# Nanobody variants against a bacterial DUF1971 domain-containing protein

Target sequence: MAKELICYKRMPVWTADRLPQMFREKHNTKVGTWGKLTVLKGQLKFFELNEDGSVIAEHLFSAGSESPFVEPQSWHRVEAASDDLECFLEFYCTPEDYFSKNTI

Starting nanobody, numbered sequentially along its chain: EVQLVESGGGLVQPGGSLRLSCAASGFTFSDYAMSWVRQAPGKGLEWIGRIDSRGDTLYNPSLKSLVTISRDNSKNTLYLQMNSLRAEDTATYYCARLRVTGDSSGLIILYKIDYWGQGTTVTVSS

Co-folded model of the target and the binder:
């Protein structure tokens, strides 16, 4: 039914001119890792891709709208859709994975 | 000023039962989901389960027959009931506060763990 996930890493805020090249090219997330990309300002274009790089869908995200949430191993890429873009990425995993990788 | 203080640990014989408590202060307890986690000597952390602000529980499948999580919001207290204890249940037991950081389409709930208790030790031995 509902899935519950725990944030294990938050990346720095990126601006339009500092989006890492890796994310602007076709890539996927690791097994067991979900990504949440939050737009703070401006606009971001998100492409859902087939493994061969062909586009399944495009989505435009802006501040205050629903954030893209990336399933494990899904292929995607992003690009800035405005010069004033500010965004950040967070990684999530299951509670079981979270605790097995952390110590107090 | 947020504090989580576990208690109720101690020595118990195999097959026995034990109830642990986690006293919460410094925040509105009824607004938060809470979790229990344990760490056996020399081992990593093991998630036990969580109870949300409405009282709904979710358990680690490997432990669900052994444990029951409950809360009493009028006492700002989280509980862990453990039954049929075995030597492998020897561990330090921690409570943790979960803050909701998002919801995706009502099907995915996102959390961050923002506070931990100091732990209470349970030893299961003859």
């Amino acid at each position: 039914m509902a899935k519950e996930l725990i944030c294990y890493k938050r990346m720095p805020v990126w601006t339009a001119d500092r989006l890492p090249q890796m994310f602007r090219e076709k890539h996927n997330t690791k097994v067991g890792t979900w990504g949440k990309l939050t737009v703070l300002k401006g606009q971001l274009k998100f492409f859902e891709l087939n493994e061969d790089g062909s586009v399944i869908a495009e989505h435009l995200f802006s501040a205050g709208s629903e954030s893209p949430f990336v399933e494990p191993q899904s292929w995607h890429r992003v690009e800035a859709a405005s010069d004033d873009l500010e965004c950040f990425l967070e990684f999530y995993c299951t509670p079981e994975d979270y605790f097995s990788k952390n110590t107090i | 000023e947020v504090q989580l203080v576990e208690s109720g640990g101690g020595l118990v014989q195999p097959g026995g039962s034990l109830r642990l408590s986690c006293a919460a202060s410094g925040f509105t307890f009824s607004d938060y989901a809470m979790s229990w986690v344990r760490q056996a000597p020399g081992k990593g952390l093991e998630w036990i389960g969580r109870i949300d602000s409405r009282g709904d529980t979710l358990y680690n499948p490997s432990l669900k027959s052994l444990v029951t999580i409950s809360r009493d919001n009028s006492k700002n207290t989280l509980y862990l009931q453990m039954n049929s204890l075995r030597a492998e249940d020897t561990a330090t037991y921690y409570c943790a506060r979960l803050r909701v950081t998002g919801d995706s389409s009502g099907l995915i709930i996102l959390y961050k763990i923002d506070y931990w208790g100091q732990g209470t030790t349970v030893t299961v031995s003859s």

Every structure and binding effect described here is computed rather than measured.

## Leu58 to Ala and Ile109 to Thr

Is this variant a stronger binder than the starting design, or a weaker one? A far stronger one, by prediction, and it becomes the baseline.

Both old side chains lie against the target's Glu4. Ala58 only grazes it, while Thr109 gives up that packing but keeps the backbone hydrogen bonds to target Lys3 and Leu5. These contacts do not explain the gain, and neither change can be credited alone.

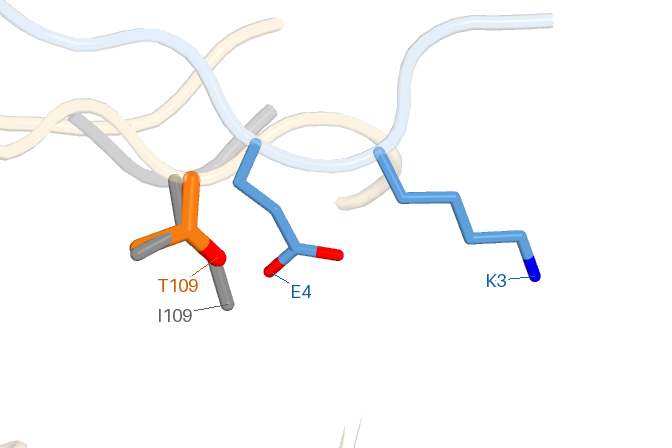
Ile109 to Thr, with the old side chain gray, the new one orange, and target Lys3 and Glu4 blue. These views use one predicted model apiece and draw its polar contacts as dashes; a bond that most other predictions lack is treated as absent in the text.

## Tyr111 to Ile

Does Tyr111 to Ile raise, lower or preserve binding? It sharply lowers predicted binding.

Like tyrosine, isoleucine touches target Glu4 and pairs its backbone with Leu5 and Cys7, and it adds contact with Ile6. Elsewhere, however, the binder's Thr101 loses its hydrogen bonds to target Lys36 and Tyr92. Replacing the ring with a branched side chain may shift CDR3, the long binding loop.

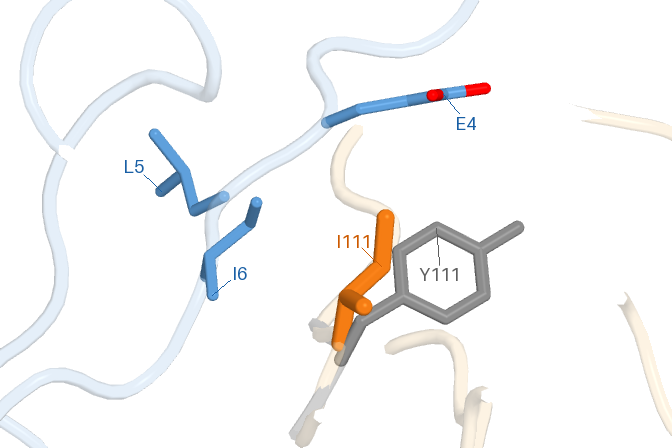
Tyr111 to Ile beside target Glu4, Leu5 and Ile6.

## Arg50 to Tyr and Thr101 to Glu

Is this pair an improvement or a regression? A large predicted regression.

Tyr50 replaces a salt bridge to target Glu4 with a hydrogen bond and packing. Glu101 gains a salt bridge to target Arg10, but loses the bond to Tyr92 and sits near Glu90, which loses its own salt bridge to the binder's Lys112. Repulsion between the acids may contribute.

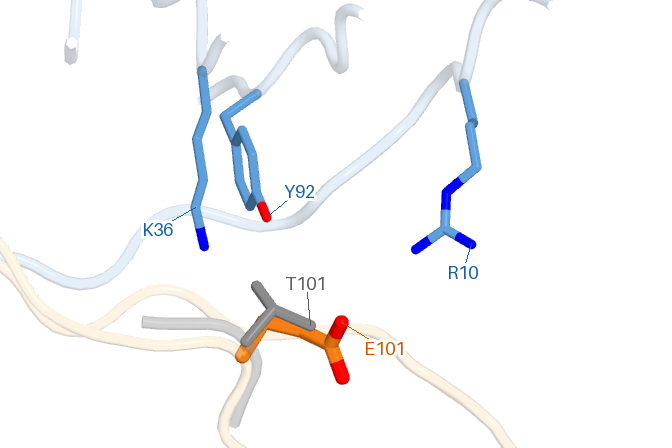
Thr101 to Glu with target Arg10, Lys36 and Tyr92.

## Leu107 to Ile, Leu110 to Met and Tyr111 to Asn

Do these changes undermine what the baseline does well? Yes, severely, according to the prediction.

The variant has no reliable placement on the target, so its new contacts are unknown. In the baseline, Leu110 nestles among target Leu5, Phe69 and Tyr92, and Tyr111 pairs with the target's strand. Both are likelier culprits than position 107, which merely brushes target Lys3.

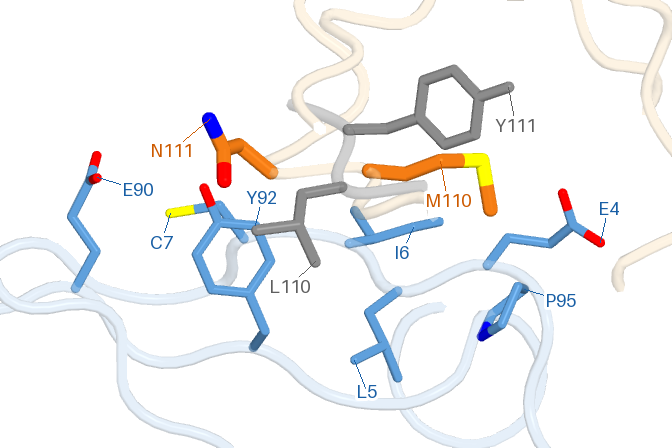
Leu110 to Met and Tyr111 to Asn, overlaid on the baseline pose near target Glu4 through Cys7 and Tyr92.

## Thr101 to Leu, Ser104 to Ile and Ile113 to Tyr

Which describes this variant, stronger or weaker? Stronger in the model, and all three changes enter the baseline.

Leu101 trades hydrogen bonds with target Lys36 and Tyr92 for packing against Cys7 and Tyr92. Binder position 104 still meets target Phe69, and position 113 still meets Ile6, Tyr98 and Phe99. Larger side chains may cover these nonpolar surfaces better, though the round isolates none of them.

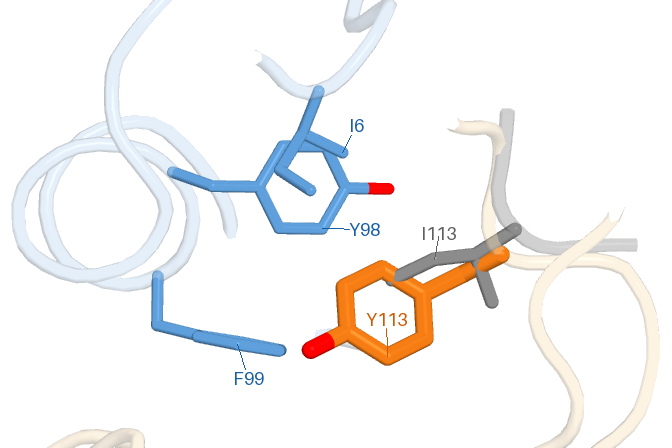
Ile113 to Tyr beside target Ile6, Tyr98 and Phe99.

## Arg50 to Glu, Tyr111 to Met and Tyr113 to Met

Does this set raise, lower or preserve binding? It is predicted to lower it greatly.

No dependable complex emerges. The changes reverse the charge facing target Glu4 and remove the rings lying against target Ile6, but their separate effects cannot be read here.

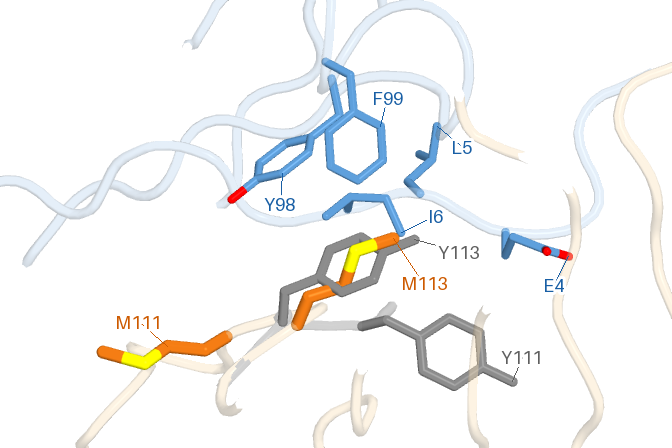
Tyr111 to Met and Tyr113 to Met, overlaid on the baseline pose near target Glu4, Ile6, Tyr98 and Phe99.

## Leu101 to Pro, Ile108 to Leu and Tyr113 to Leu

Is this combination a step forward or back? A long step back in computed binding.

The new pose is uncertain. Leu101 normally rests on target Cys7 and Tyr92, Ile108 on Glu4 and Leu5, and Tyr113 on Ile6, Tyr98 and Phe99. Proline restricts the backbone and might distort the loop carrying all three.

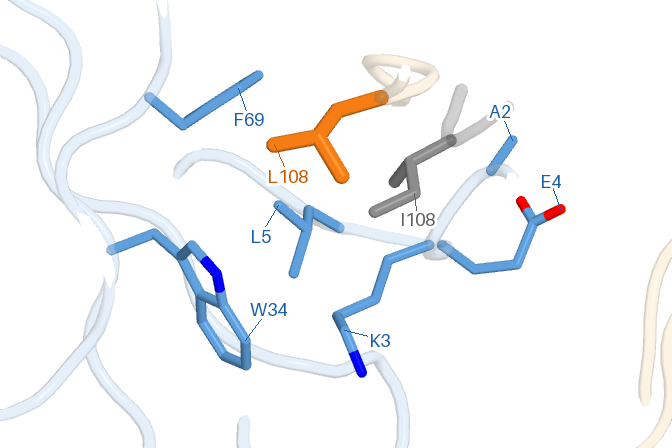
Ile108 to Leu near target Lys3, Glu4, Leu5 and Phe69.

## Tyr111 to Pro

Does Tyr111 to Pro undercut the baseline? Yes, predicted binding falls steeply.

The model cannot settle on a bound arrangement. Tyr111 forms backbone hydrogen bonds with target Leu5 and Cys7, and proline lacks the amide hydrogen such pairing needs, which probably explains the loss.

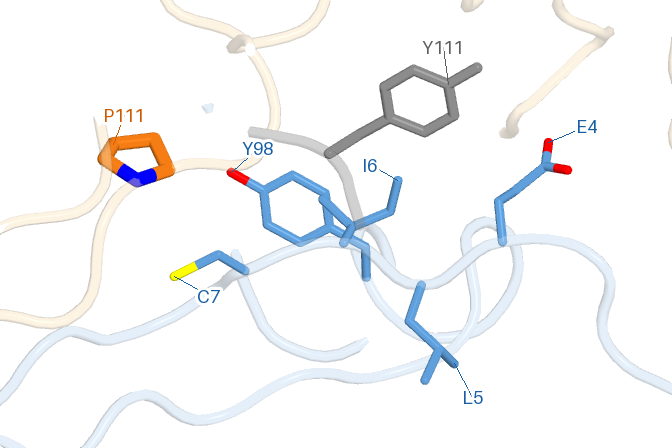
Tyr111 to Pro, overlaid on the baseline pose near target Glu4 through Cys7 and Tyr98.

## Leu107 to Met and Leu110 to Met

Do two methionines make a stronger binder or a weaker one? A much weaker one, as modelled.

Met107 gains a backbone hydrogen bond to target Lys3. Met110 still touches target Lys36, Phe69 and Tyr92 but loses Leu5, and the binder's Tyr113 parts from target Tyr98. Leucine's branched shape may fit better at 110 than a flexible chain does.

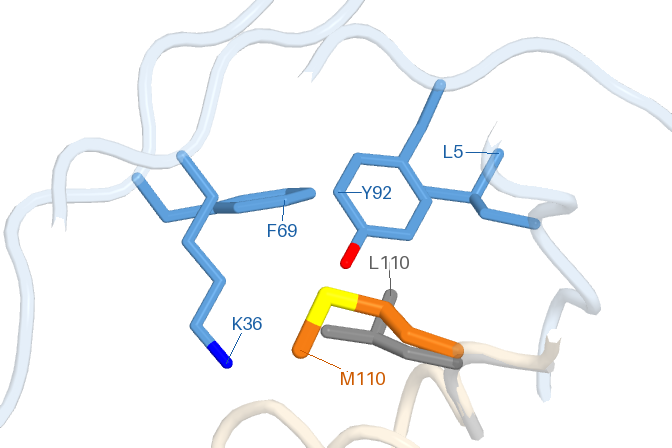
Leu110 to Met among target Leu5, Lys36, Phe69 and Tyr92.

## Arg50 to Glu, Leu98 to Phe and Tyr111 to Asn

Does binding rise, fall or hold with these changes? It is expected to fall a long way.

There is no trustworthy pose to inspect. The binder's Leu98 only skims target Ile6, while Arg50 and Tyr111 both engage Glu4. Earlier single changes make the loss of Tyr111 a plausible cause.

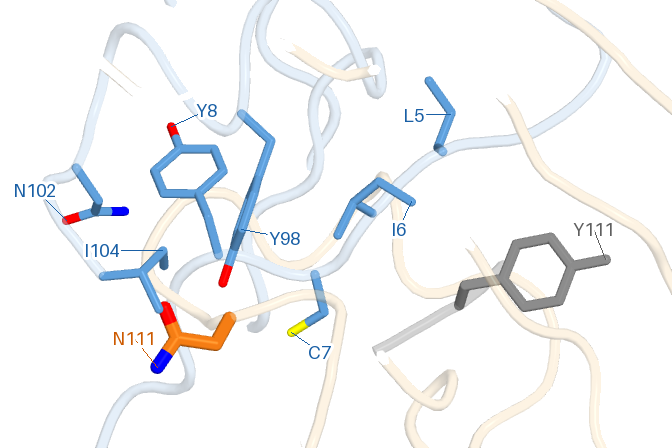
Tyr111 to Asn, overlaid on the baseline pose near target Leu5 through Tyr8 and Tyr98.

## Leu107 to Gln

Is Leu107 to Gln an improvement or a regression? Neither; predicted binding is on par, and the baseline keeps leucine.

Both side chains scarcely reach target Lys3. With so little contact, a polar replacement presumably has little to disturb.

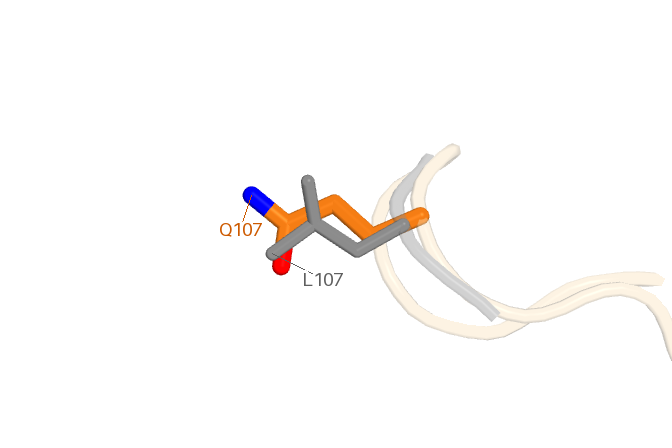
Leu107 to Gln, with no target residue near enough to draw.

## Leu107 to Glu and Tyr113 to Lys

Does this pair undermine the baseline? No, it keeps pace in the prediction, though it is not carried forward.

Glu107 stays at the fringe, near target Lys3. Lys113 loses target Ile6 but still lies against Tyr98 and Phe99, probably using its long hydrocarbon stem. A ring seems unnecessary there.

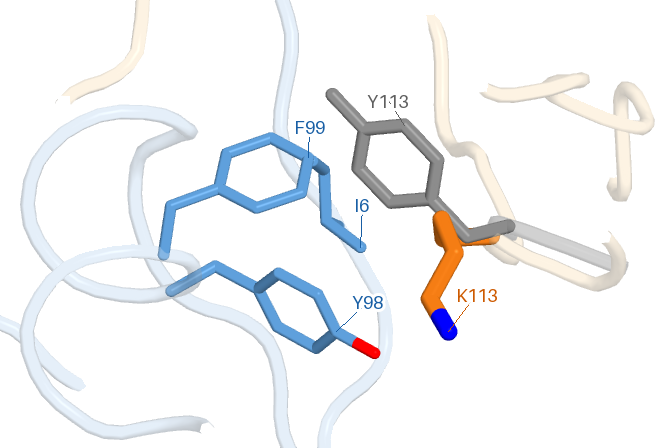
Tyr113 to Lys beside target Ile6, Tyr98 and Phe99.

## Tyr111 to Glu

Does Tyr111 to Glu give a stronger binder or a weaker one? A far weaker one, by prediction.

The variant finds no convincing position. It removes the ring lying on target Glu4 and Ile6, and would put a negative charge near Glu4. Either could hurt.

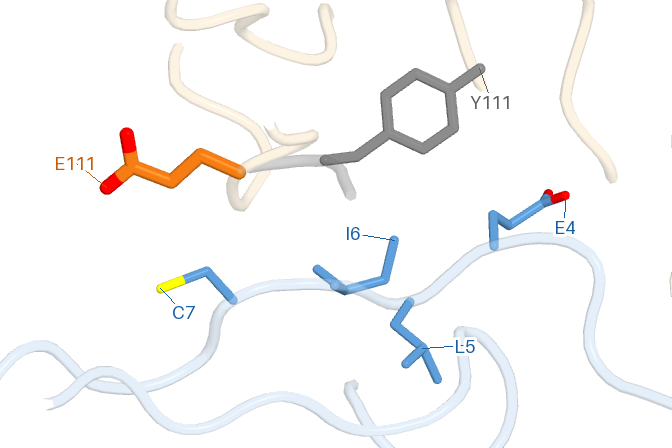
Tyr111 to Glu, overlaid on the baseline pose near target Glu4 through Cys7.

## Arg50 to Leu, Ile104 to Leu and Tyr111 to Asn

Do these changes raise, lower or preserve binding? They lower computed binding drastically.

The new contacts cannot be assigned. Leu50 cannot form a salt bridge with target Glu4, and Leu104 reshapes the side chain facing target Phe69. Still, losing Tyr111 may be enough to account for the result.

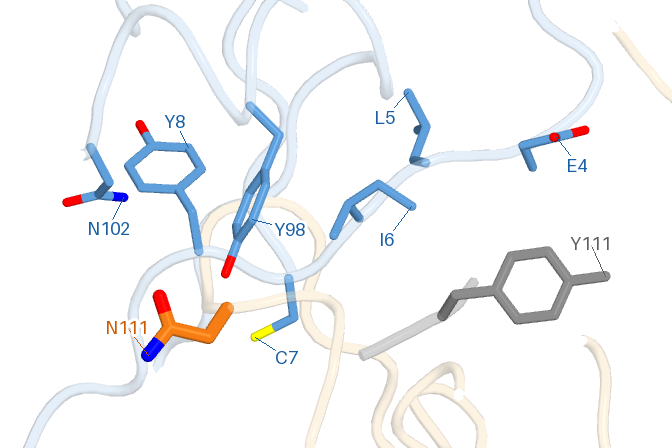
Tyr111 to Asn, overlaid on the baseline pose near target Glu4 through Tyr8 and Tyr98.

## Gly102 to Thr, Thr109 to Val and Tyr113 to Val

Is this variant an improvement or a regression? A predicted regression.

Thr102 adds a hydrogen bond to target Lys36 where glycine has no lasting contact, and both valines retain their predecessors' partners. Other contacts shift, with the binder's Leu101 leaving target Cys7 and Ile108 exchanging target Glu4 for Phe69. No clear cause stands out.

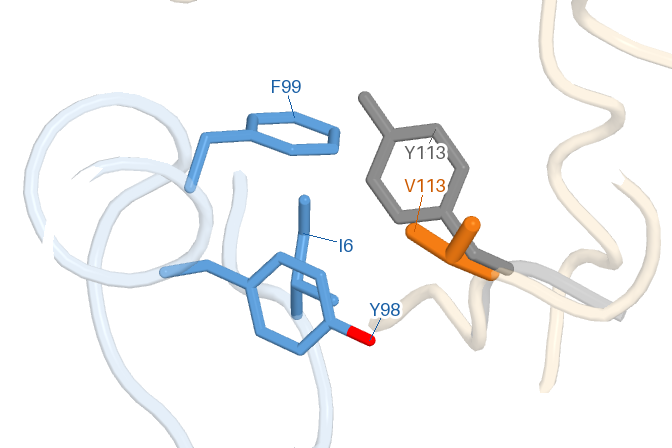
Tyr113 to Val beside target Ile6, Tyr98 and Phe99.

## Leu101 to Ser, Ile104 to Ser and Thr109 to Val

Does this set erode what the baseline does well? Yes, modelled binding weakens.

Ser101 swaps packing against target Cys7 and Tyr92 for hydrogen bonds to Lys36 and Tyr92. Ser104 still touches target Phe69, and Val109 keeps its backbone pairing. Reduced nonpolar coverage may matter, but so may Val109, which the previous round shares.

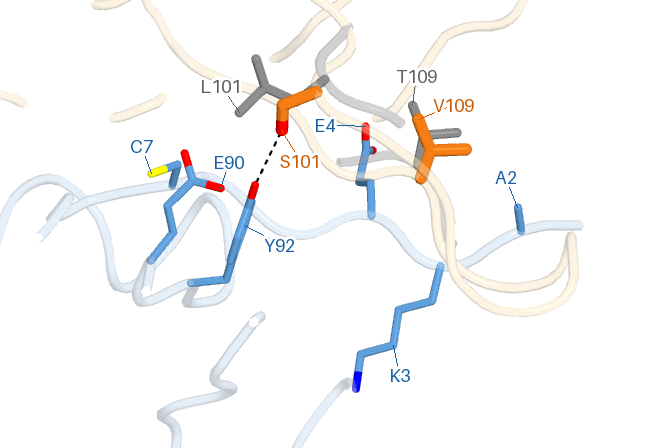
Thr109 to Val and Leu101 to Ser near target Lys3, Glu4, Cys7 and Tyr92.

## Leu107 to Lys and Leu110 to Gln

Which fits this variant, stronger or weaker? Much weaker, the prediction says.

No credible pose forms. Since position 107 tolerates polar residues, suspicion falls on Gln110, which would bring an amide into the largely nonpolar patch of target Leu5, Phe69 and Tyr92.

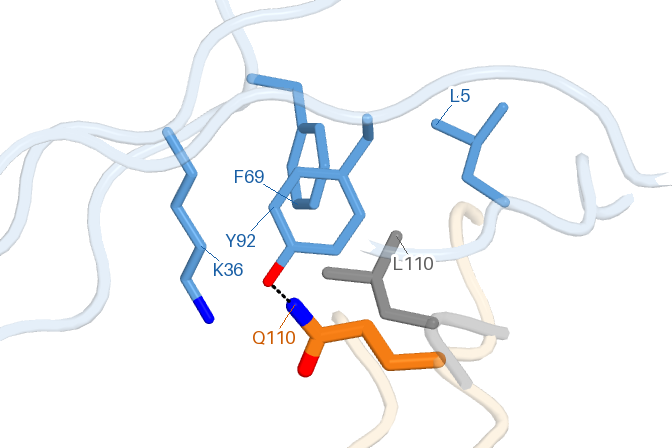
Leu110 to Gln among target Leu5, Lys36, Phe69 and Tyr92.

## Arg50 to Glu and Ile104 to Val

Does this pair raise, lower or preserve binding? It roughly preserves predicted binding, and the baseline stands.

Val104 maintains contact with target Phe69. Glu50 replaces the salt bridge to target Glu4 with a nearby like charge, at little apparent cost. That bridge may contribute little, suggesting that earlier losses involving Arg50 owe more to the accompanying changes.

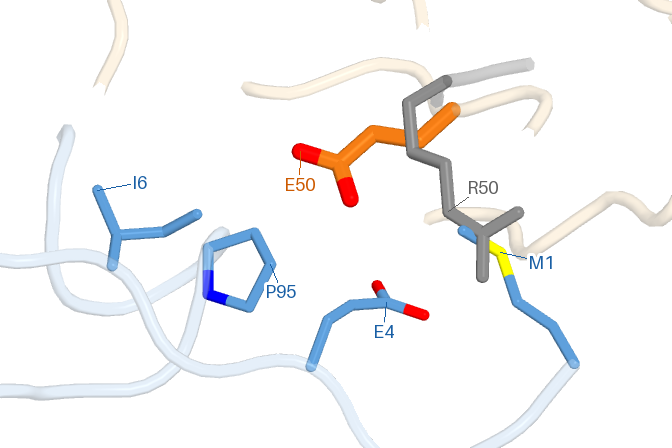
Arg50 to Glu near target Met1, Glu4, Ile6 and Pro95.

## Tyr113 to Gln

Is Tyr113 to Gln an improvement or a regression? A predicted improvement, and it joins the baseline.

Gln113 gives up target Ile6, stays against Tyr98 and Phe99, and adds a hydrogen bond to Tyr98. This lone change earns the credit, plausibly because glutamine combines a stem that packs with a tip that bonds.

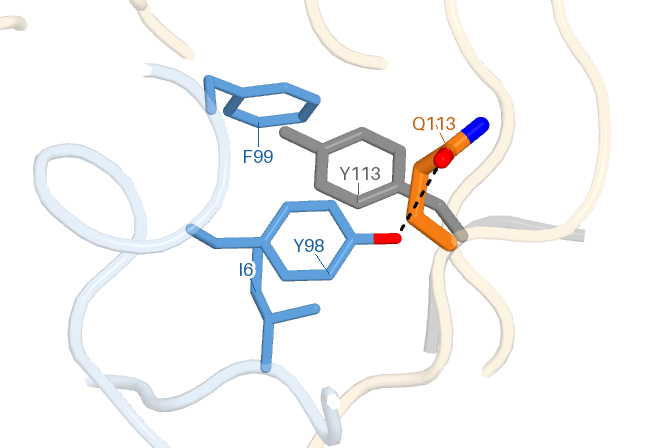
Tyr113 to Gln beside target Ile6, Tyr98 and Phe99.

## What this target wants from a binder

The best design carries Ala58, Leu101, Ile104, Thr109 and Gln113, and is predicted to bind far better than the start.

Its sequence: EVQLVESGGGLVQPGGSLRLSCAASGFTFSDYAMSWVRQAPGKGLEWIGRIDSRGDTAYNPSLKSLVTISRDNSKNTLYLQMNSLRAEDTATYYCARLRVLGDISGLITLYKQDYWGQGTTVTVSS

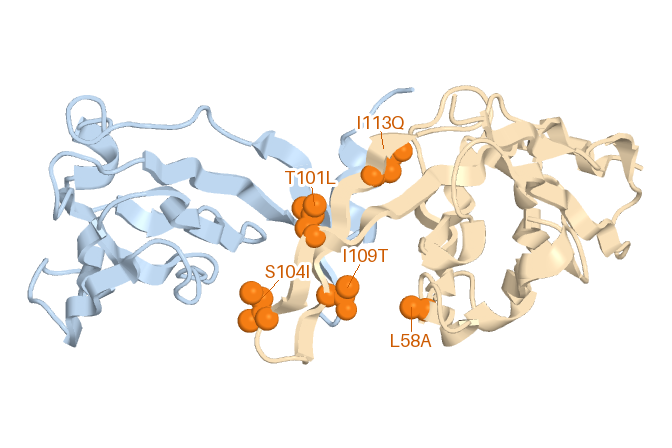
The final complex, with the target pale blue, the binder pale orange, and side chains differing from the start as orange spheres.

The predictions favor a CDR3 whose positions 109 and 111 pair backbone to backbone with target Lys3, Leu5 and Cys7. Side chains matter here too: keep the aromatic Tyr111, since every variant replacing it fares far worse, and the branched, nonpolar Leu110 against target Leu5, Phe69 and Tyr92.

At binder position 113, they favor glutamine, which both packs against and hydrogen-bonds to the target's helix. Nonpolar residues at 101 and 104, facing target Tyr92 and Phe69, also appear helpful, as do Ala58 and Thr109, though these are tested only in combinations. The framework's Val37, Leu45, Trp47, Tyr94 and Trp116 cover the target's terminal helix and tail, but are never varied.

Binder positions 107 and 50 look more forgiving. The predictions argue against proline in the paired strand, methionine or glutamine at 110, and, more tentatively, an acid at 101 beside target Glu90.